Designing a nanobody against a bacterial DUF4242 domain-containing protein

This site on the DUF4242 domain-containing protein mixes greasy side chains with a few charges, spread over helices and loops. A binder has to cover the nonpolar surface while satisfying the polar groups it buries. Everything said here about structures and binding comes from computational prediction, not measurement.

Target sequence: MPRYLIERTFPDGLNLPMNDIGATALGGIIMRNAEKGVTWVQSFVSPDKSKSFCIYDSPSPEAIRSTAQKNSLPVDKITEVRVLDPYFYR

Starting nanobody sequence: QVQLQESGGGLVQPGGSLRLSCAASGSIDSIEIMGWYRQVPGKERELVATIASTGVLIFADSARGRFTISRGNAKNTVYLQMNNLKPEDTAVYYCWSFILLGTFRKTWGQGTQVTVSS

Predicted structure:
């Protein structure tokens, strides 16, 4: 499964609360992603919460854009990537 | 944008029932969670019950077992059925939504008064 880096900008900040409301909202996002074969791997968020860098496994960048639209998430750029992990060199 | 309109508040005797309704308009496809908070004057708003697009429910302990929350046939309407009402349930009840548009924003209705007279 190809892996992608998705860059997103949130002009008003990423306001996903760290509670049951936030977990419930993420559940909806994950479910809609799965309908298109898109799997969230990990995300990195800037300290001011204005940007995110999300790692997804997906059959195509088009599937990522389709699910982003359904989830009302911004997409600045999608880049296909490969994993480079220090563990691989041990 | 999402706008929320509540209805169904009023006066009721202890042990009575009320059904609150909330209708959403505007960008309703962006709504992930809808539900109800309530506020007693001088206190912060507190969660009562919510229902997610996935069907997941969240209830405050004070509401569990007495209140139910349901979605109407259209996904833009939510009902709060309040049974066995107590004077402590007296508050302004606000319809509330959590929307995915942009930055996971909260949207509030204008509130409806519920008064349980002893």
């Amino acid at each position: 499964m190809p892996r992608y880096l998705i860059e997103r900008t949130f002009p008003d900040g990423l306001n996903l609360p760290m509670n049951d409301i936030g977990a419930t909202a993420l559940g909806g996002i994950i479910m809609r992603n799965a309908e298109k074969g898109v799997t969230w791997v990990q995300s990195f968020v800037s300290p001011d919460k204005s940007k995110s860098f999300c790692i997804y496994d997906s059959p195509s960048p088009e599937a990522i854009r389709s699910t982003a639209q359904k989830n009302s998430l911004p997409v600045d750029k999608i880049t296909e990537v490969r994993v480079l992990d220090p563990y691989f060199y041990r | 944008q999402v706008q929320l309109q509540e209805s169904g508040g009023g006066l009721v005797q202890p042990g009575g029932s009320l059904r609150l309704s909330c209708a959403a308009s505007g960008s309703i496809d962006s709504i992930e969670i809808m539900g109800w908070y309530r506020q007693v004057p001088g206190k912060e708003r507190e969660l009562v019950a919510t229902i997610a697009s996935t069907g997941v429910l969240i209830f405050a302990d004070s509401a569990r077992g007495r209140f139910t929350i349901s979605r109407g046939n259209a996904k833009n309407t939510v009902y709060l059925q309040m049974n066995n009402l107590k004077p402590e349930d007296t508050a302004v009840y606000y319809c509330w939504s959590f929307i995915l548009l942009g930055t996971f924003r909260k949207t509030w209705g204008q509130g409806t008064q519920v008064t349980v007279s002893s």

Numbering runs sequentially along each chain, not by an antibody scheme. At the start, the binder's CDR1 and CDR2 lie along the target's helical stretch from Asp20 to Arg32. CDR3 touches that stretch too and reaches the target's loop around Leu14 and the region of Asn71. Each variant is compared with the reference, the best design so far, which begins as the starting nanobody.

The prediction for the T54A variant is far worse binding. In the reference, CDR2's Thr54 rests against target Met31, whereas the alanine variant cannot be placed confidently on the target. Threonine's extra bulk or its hydroxyl may help seat this loop.

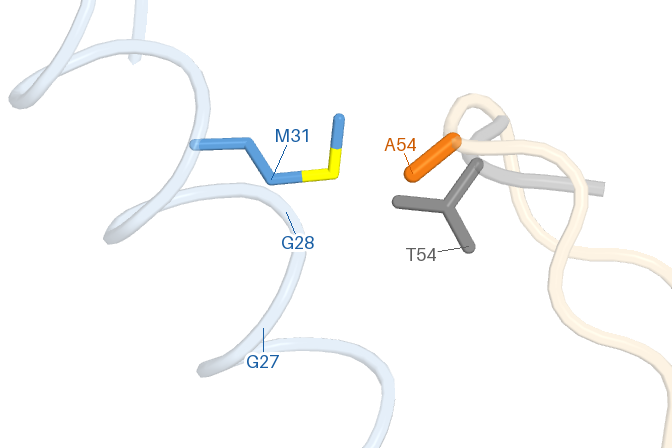
T54A near target Gly27, Gly28 and Met31, with the old side chain gray, the new one orange and target residues blue. The close-ups each come from a single predicted structure, whose polar contacts are dashed; the description keeps to bonds found in a majority of the models.

Introduced into this binder, F98W/L100Q is a large predicted setback. In CDR3, Phe98 covers target Pro17, Ile21 and Ala25, and Leu100 meets target Asn71. The variant has no reliable binding geometry. A bulkier ring or the loss of a nonpolar side chain could be responsible.

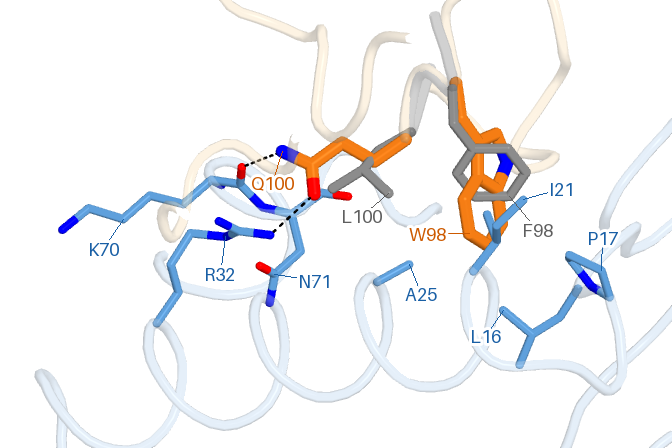
F98W/L100Q with target Pro17, Ile21, Ala25 and Asn71.

With E32Y/G102Q in place, the binder is expected to fall far short of the reference. CDR1's Glu32 lies against target Ala25 and forms a salt bridge with target Arg32, while CDR3's Gly102 grazes target Phe10, Ser72 and Pro74. Both changes add bulk and tyrosine removes the charge, but the modelled complex is too uncertain to show which matters.

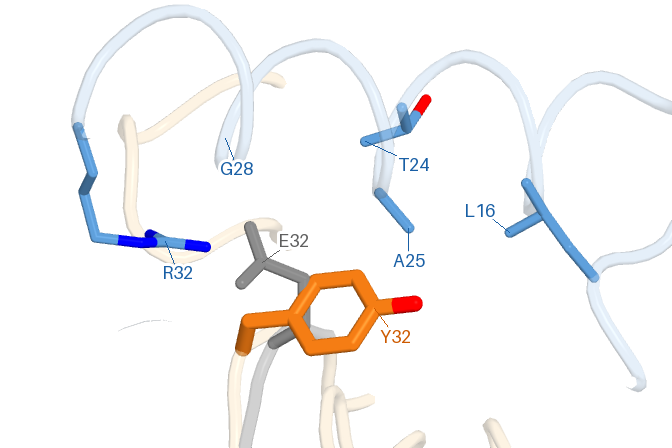
E32Y near target Ala25, Gly28 and Arg32, with the variant laid onto the earlier design's pose.

The D29S variant is predicted to bind far better, and it becomes the reference. Neither aspartate nor serine at this CDR1 position holds a steady target contact, so the effect appears indirect, perhaps through the loop's shape or charge. Elsewhere, binder Thr54 gains target Gly27 and binder Leu100 gains target Leu73. Binder Thr103 gives up target Asp12 and hydrogen-bonds to the backbone of target Gly13.

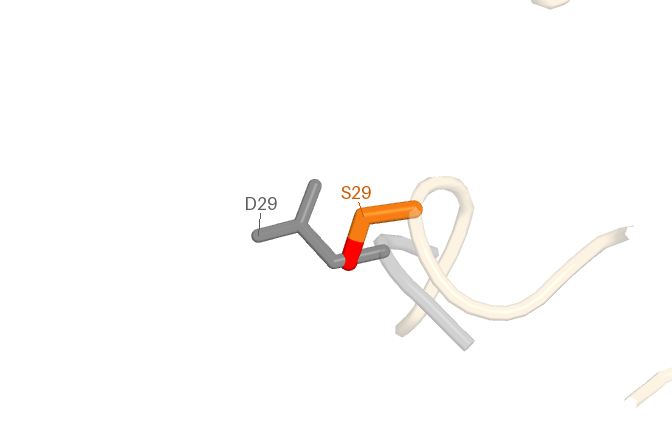
D29S, with no target residue close enough to be drawn.

S53I/L100I is a predicted improvement, and both changes are carried forward. CDR2 position 53 stays peripheral, with serine brushing target Gly28 and Arg32 and isoleucine brushing Met31 and Arg32. Binder Ile100 keeps leucine's contacts with target Ile29 and Leu73 but trades Asn71 for Ser72, and binder Phe104 leaves target Ala25. Isoleucine may suit this nonpolar patch, though neither change can take the credit alone.

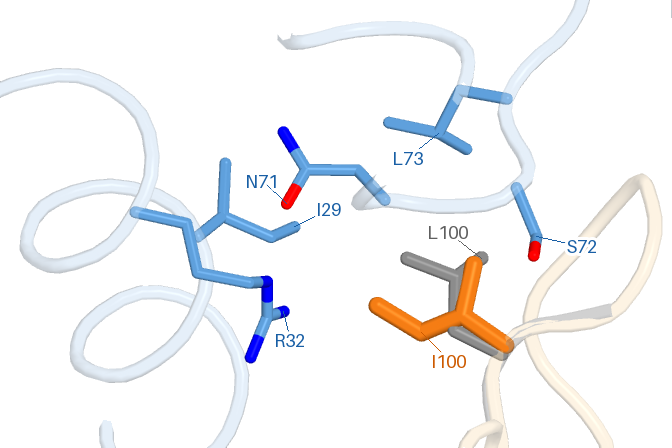
L100I with target Ile29, Asn71, Ser72 and Leu73.

With I33W/I58H, the binder is predicted to trail the reference by a wide margin. CDR1's Ile33 sits against target Ile21, Thr24 and Ala25. Tryptophan keeps Ile21 and Thr24 and hydrogen-bonds to the Ile21 backbone, but loses Ala25. CDR2's His58 meets target Asp20, as isoleucine does. These modest differences do not explain so large a drop.

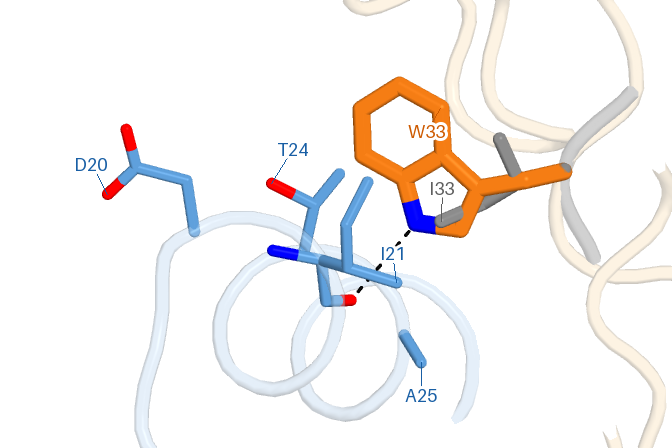
I33W with target Asp20, Ile21, Thr24 and Ala25.

The G55D/T103N variant binds better in the prediction and becomes the reference. CDR2 position 55 has no lasting target contact before or after. In CDR3, Asn103 keeps threonine's hydrogen bond to the target Gly13 backbone, adds another to the Asn15 backbone and leans on Phe10. Binder Phe104 gains target Leu73, while binder Arg105 loses its salt bridge with target Asp12. An amide plausibly suits this exposed backbone, but Asp55 may also contribute.

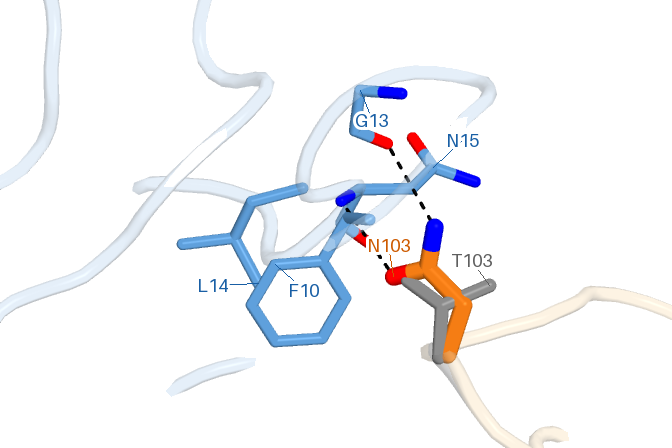
T103N with target Phe10, Gly13, Leu14 and Asn15.

Introduced together, I100L/G102F is a setback for predicted binding. The reference's Gly102 forms a backbone-to-backbone hydrogen bond with target Ser72, whereas phenylalanine finds no steady partner. Binder Leu100 keeps target Ile29 but exchanges Ser72 and Leu73 for Asn71. Binder Asn103 shifts from target Phe10 toward Leu14 and Asn15, and binder Phe104 loses target Ile29, suggesting that CDR3 has moved.

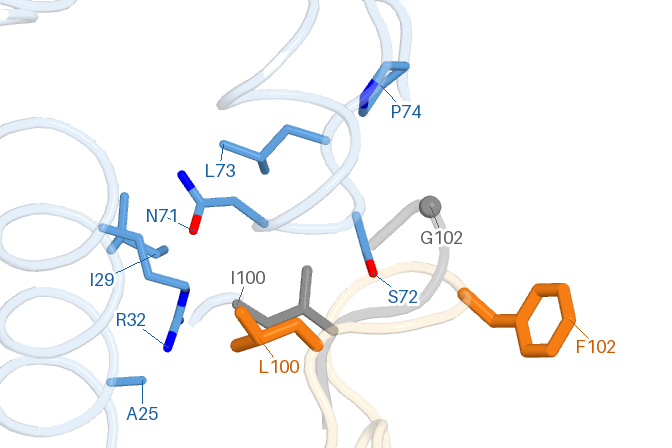
I100L/G102F with target Ile29, Asn71, Ser72 and Leu73.

With E32L/G102F in place, the modelled binder underperforms the reference. Binder Leu32 gives up the salt bridge and lies against target Ala25, Gly28 and Ile29, while binder Ile53 settles closer to that helix. Here Phe102 touches target Ser72, but its backbone bond moves to Asn71. Binder Ile100 loses target Ser72, and binder Phe104 loses target Leu73.

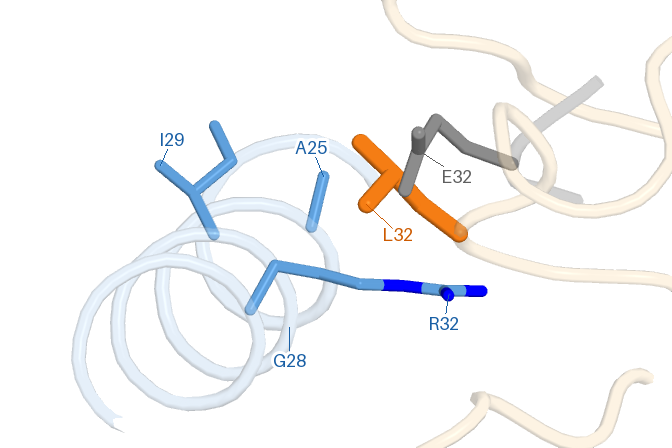
E32L with target Ala25, Gly28, Ile29 and Arg32.

For the E32L/I100L variant, predicted binding is about the same, and the reference stands. Binder Leu32 meets target Ala25 and Ile29, and binder Leu100 meets target Ile29, Asn71 and Leu73, though binder Phe104 loses Leu73. New contacts may offset the missing salt bridge: binder Ser29 makes a backbone hydrogen bond with target Arg32, and binder Ile53 rests on target Gly28 and Met31. This result points to G102F as the likely liability in the two preceding variants.

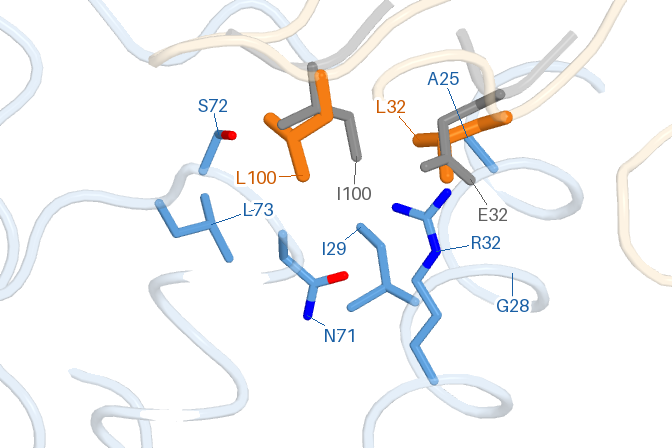
E32L/I100L with target Ala25, Ile29, Arg32, Asn71 and Leu73.

On its own, G102F is a predicted setback. The backbone bond to target Ser72 disappears, and the ring gains no steady contact. Binder Ile100 moves off target Ile29, Ser72 and Leu73 onto Asn71, and binder Asn103 gains contacts at target Leu14 and Asn15. Glycine probably allows a close approach or backbone shape that a side chain disturbs.

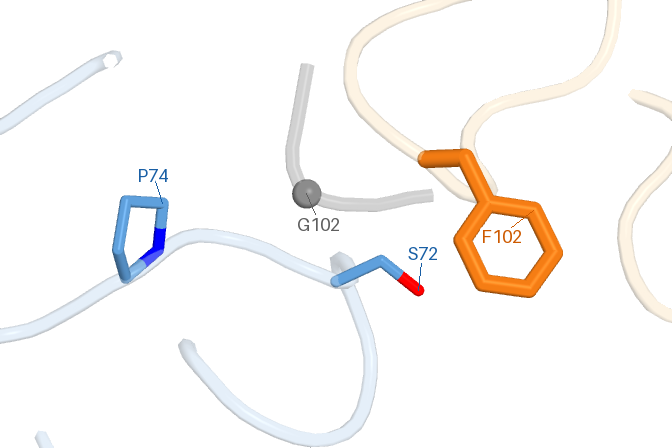
G102F with target Ser72 and Pro74.

With I53V/G102S, the binder is expected to underperform the reference. Binder Val53 remains marginal, skimming target Gly28 and Arg32 where isoleucine skims Met31 and Arg32. Binder Ser102 loses the bond to target Ser72, and Ile100 shifts just as it does with G102F. That resemblance suggests even a small side chain disturbs position 102, although the valine may share the blame.

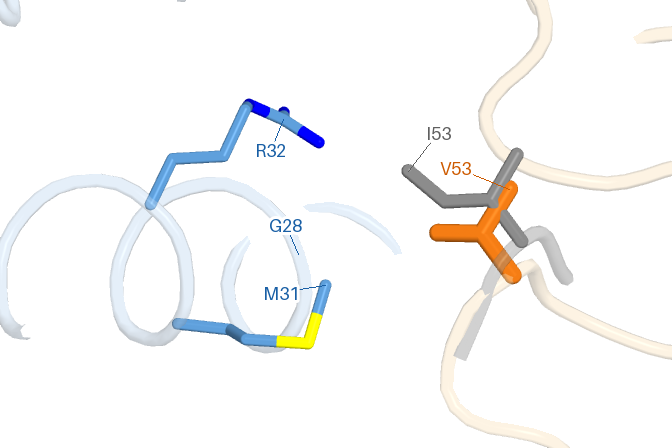
I53V with target Gly28, Met31 and Arg32.

The E32L/K106E variant is predicted to bind about as well as the reference and is not kept. CDR3 position 106 has no steady target contact with either charge. Binder Leu32 again replaces the salt bridge with contact to target Ile29, and binder Ser29 and Ile53 again engage the helix. Meanwhile, binder Ile100 loses target Ile29 and Ser72, and binder Phe104 loses target Leu73. The salt bridge appears replaceable, without a net gain.

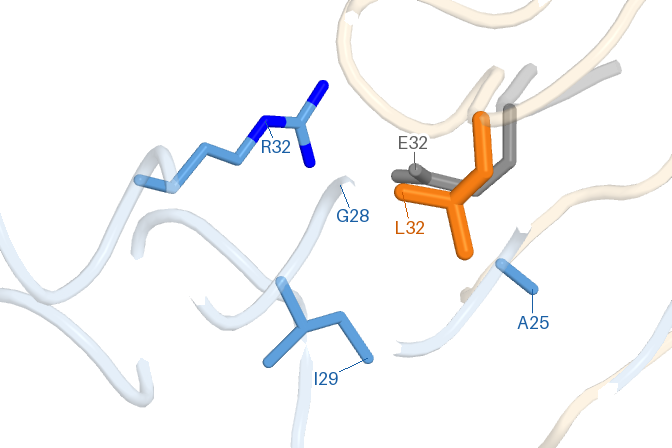
E32L with target Ala25, Gly28, Ile29 and Arg32.

Introduced alone, I100V is neutral for predicted binding, so isoleucine stays. The shorter valine keeps target Leu73 but no longer reaches Ile29 or Ser72, and binder Phe104 loses target Leu73. A smaller branched, nonpolar side chain seems sufficient here.

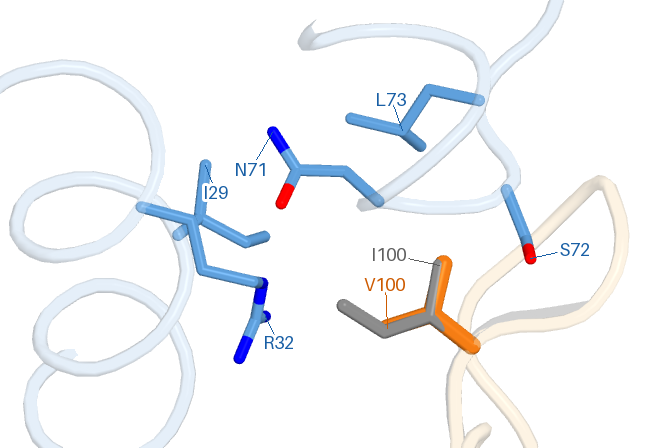
I100V with target Ile29, Ser72 and Leu73.

With W96F/N103M in place, the binder is predicted to do far worse than the reference. CDR3's Trp96 rests on target Ile21, which the smaller phenylalanine only grazes. Binder Met103 touches target Asp12 but loses Phe10, and its side chain cannot reproduce asparagine's hydrogen bonding to the Gly13 and Asn15 backbone. Binder Phe104 also loses its backbone bond to target Asn15, and both it and Ile100 lose target Leu73. Either change could drive the decline.

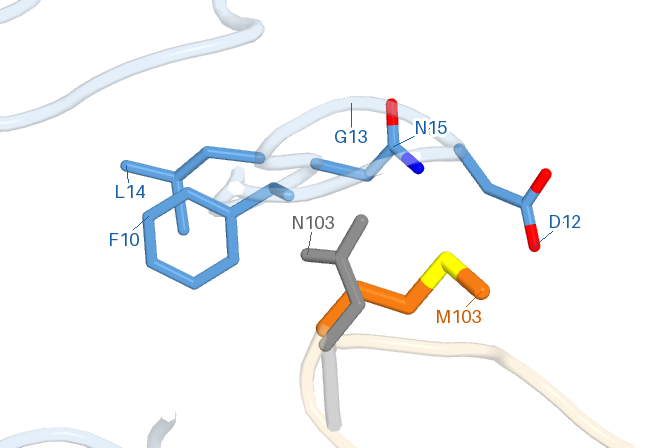
N103M with target Phe10, Asp12, Gly13 and Asn15.

The F98Y variant binds worse in the prediction. Tyrosine keeps the contacts with target Pro17, Ile21 and Ala25 and adds a hydrogen bond to the Asn15 backbone, while binder Phe104 loses target Leu73. The new bond may not repay the cost of fitting a hydroxyl into a largely nonpolar spot.

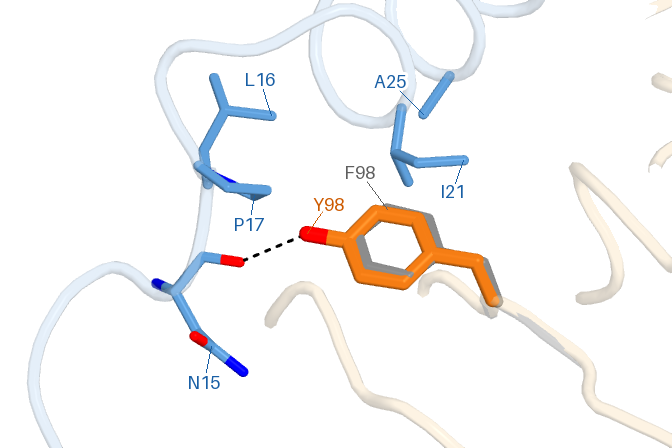
F98Y with target Asn15, Pro17, Ile21 and Ala25.

In this binder, I100A is a large setback for computed binding. Where isoleucine covers target Ile29, Ser72 and Leu73, alanine only brushes Asn71 and Ser72, and binder Asn103 loses target Phe10. Since valine is tolerated, alanine likely falls below the bulk this patch needs.

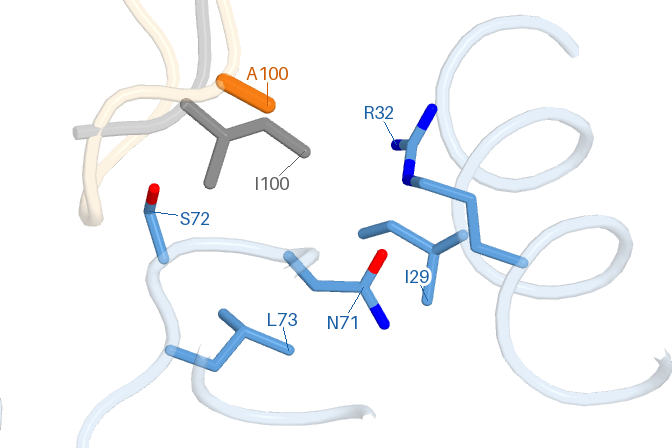
I100A with target Ile29, Asn71, Ser72 and Leu73.

With F104L, the binder is predicted to underperform the reference. CDR3's Phe104 spans target Leu14, Asn15, Leu16, Ile29 and Leu73, while leucine retains only the backbone hydrogen bond to Asn15. A broad ring seems necessary to bridge these parts of the target.

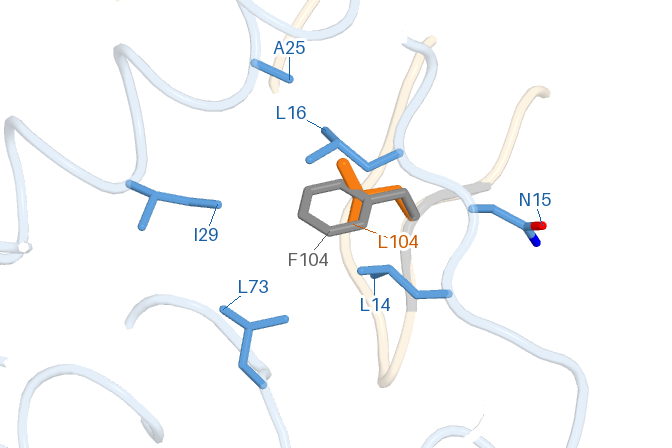
F104L with target Leu14, Asn15, Leu16, Ile29 and Leu73.

The best design overall carries D29S/S53I/G55D/L100I/T103N. It is predicted to bind far better than the starting nanobody, with a confidently modelled interface.

Final nanobody sequence: QVQLQESGGGLVQPGGSLRLSCAASGSISSIEIMGWYRQVPGKERELVATIAITDVLIFADSARGRFTISRGNAKNTVYLQMNNLKPEDTAVYYCWSFIILGNFRKTWGQGTQVTVSS

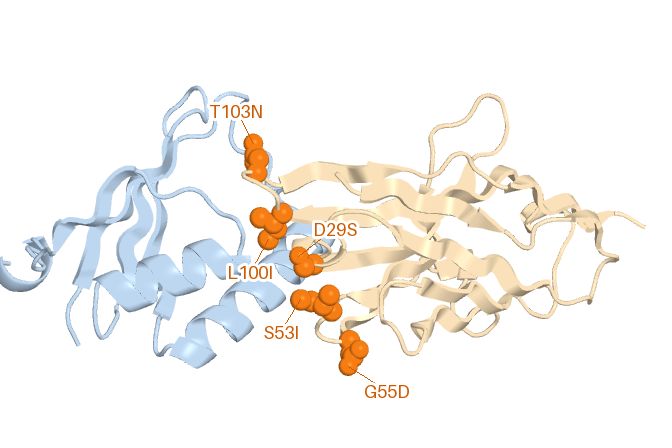
The whole final complex, with the target pale blue, the binder pale orange and side chains that differ from the start as orange spheres.

The predictions favor a binder whose CDR3 combines nonpolar cover with hydrogen bonds to the target's backbone. They favor phenylalanine at binder position 104, bridging target Leu14, Leu16, Ile29 and Leu73, and at 98, over target Pro17, Ile21 and Ala25. Binder position 100 suits isoleucine or valine against target Leu73, and probably leucine too. Glycine at 102 bonds to the target Ser72 backbone, and asparagine at 103, though never changed alone, appears well matched to the backbone of target Gly13 and Asn15.

Along the helix, the predictions favor keeping binder Thr54 against target Met31 and, on less direct evidence, binder Ile33 and Trp96 against target Ile21. Binder Val56 and Ile58 complete this face at target Thr24 and Asp20. Binder position 32 seems to accept glutamate or leucine, and position 29 strongly prefers serine to aspartate despite lying outside the steady contacts. The changes to avoid are alanine at binder 54 or 100, tyrosine at 98, leucine at 104 and, judging by every replacement tried, a side chain at 102.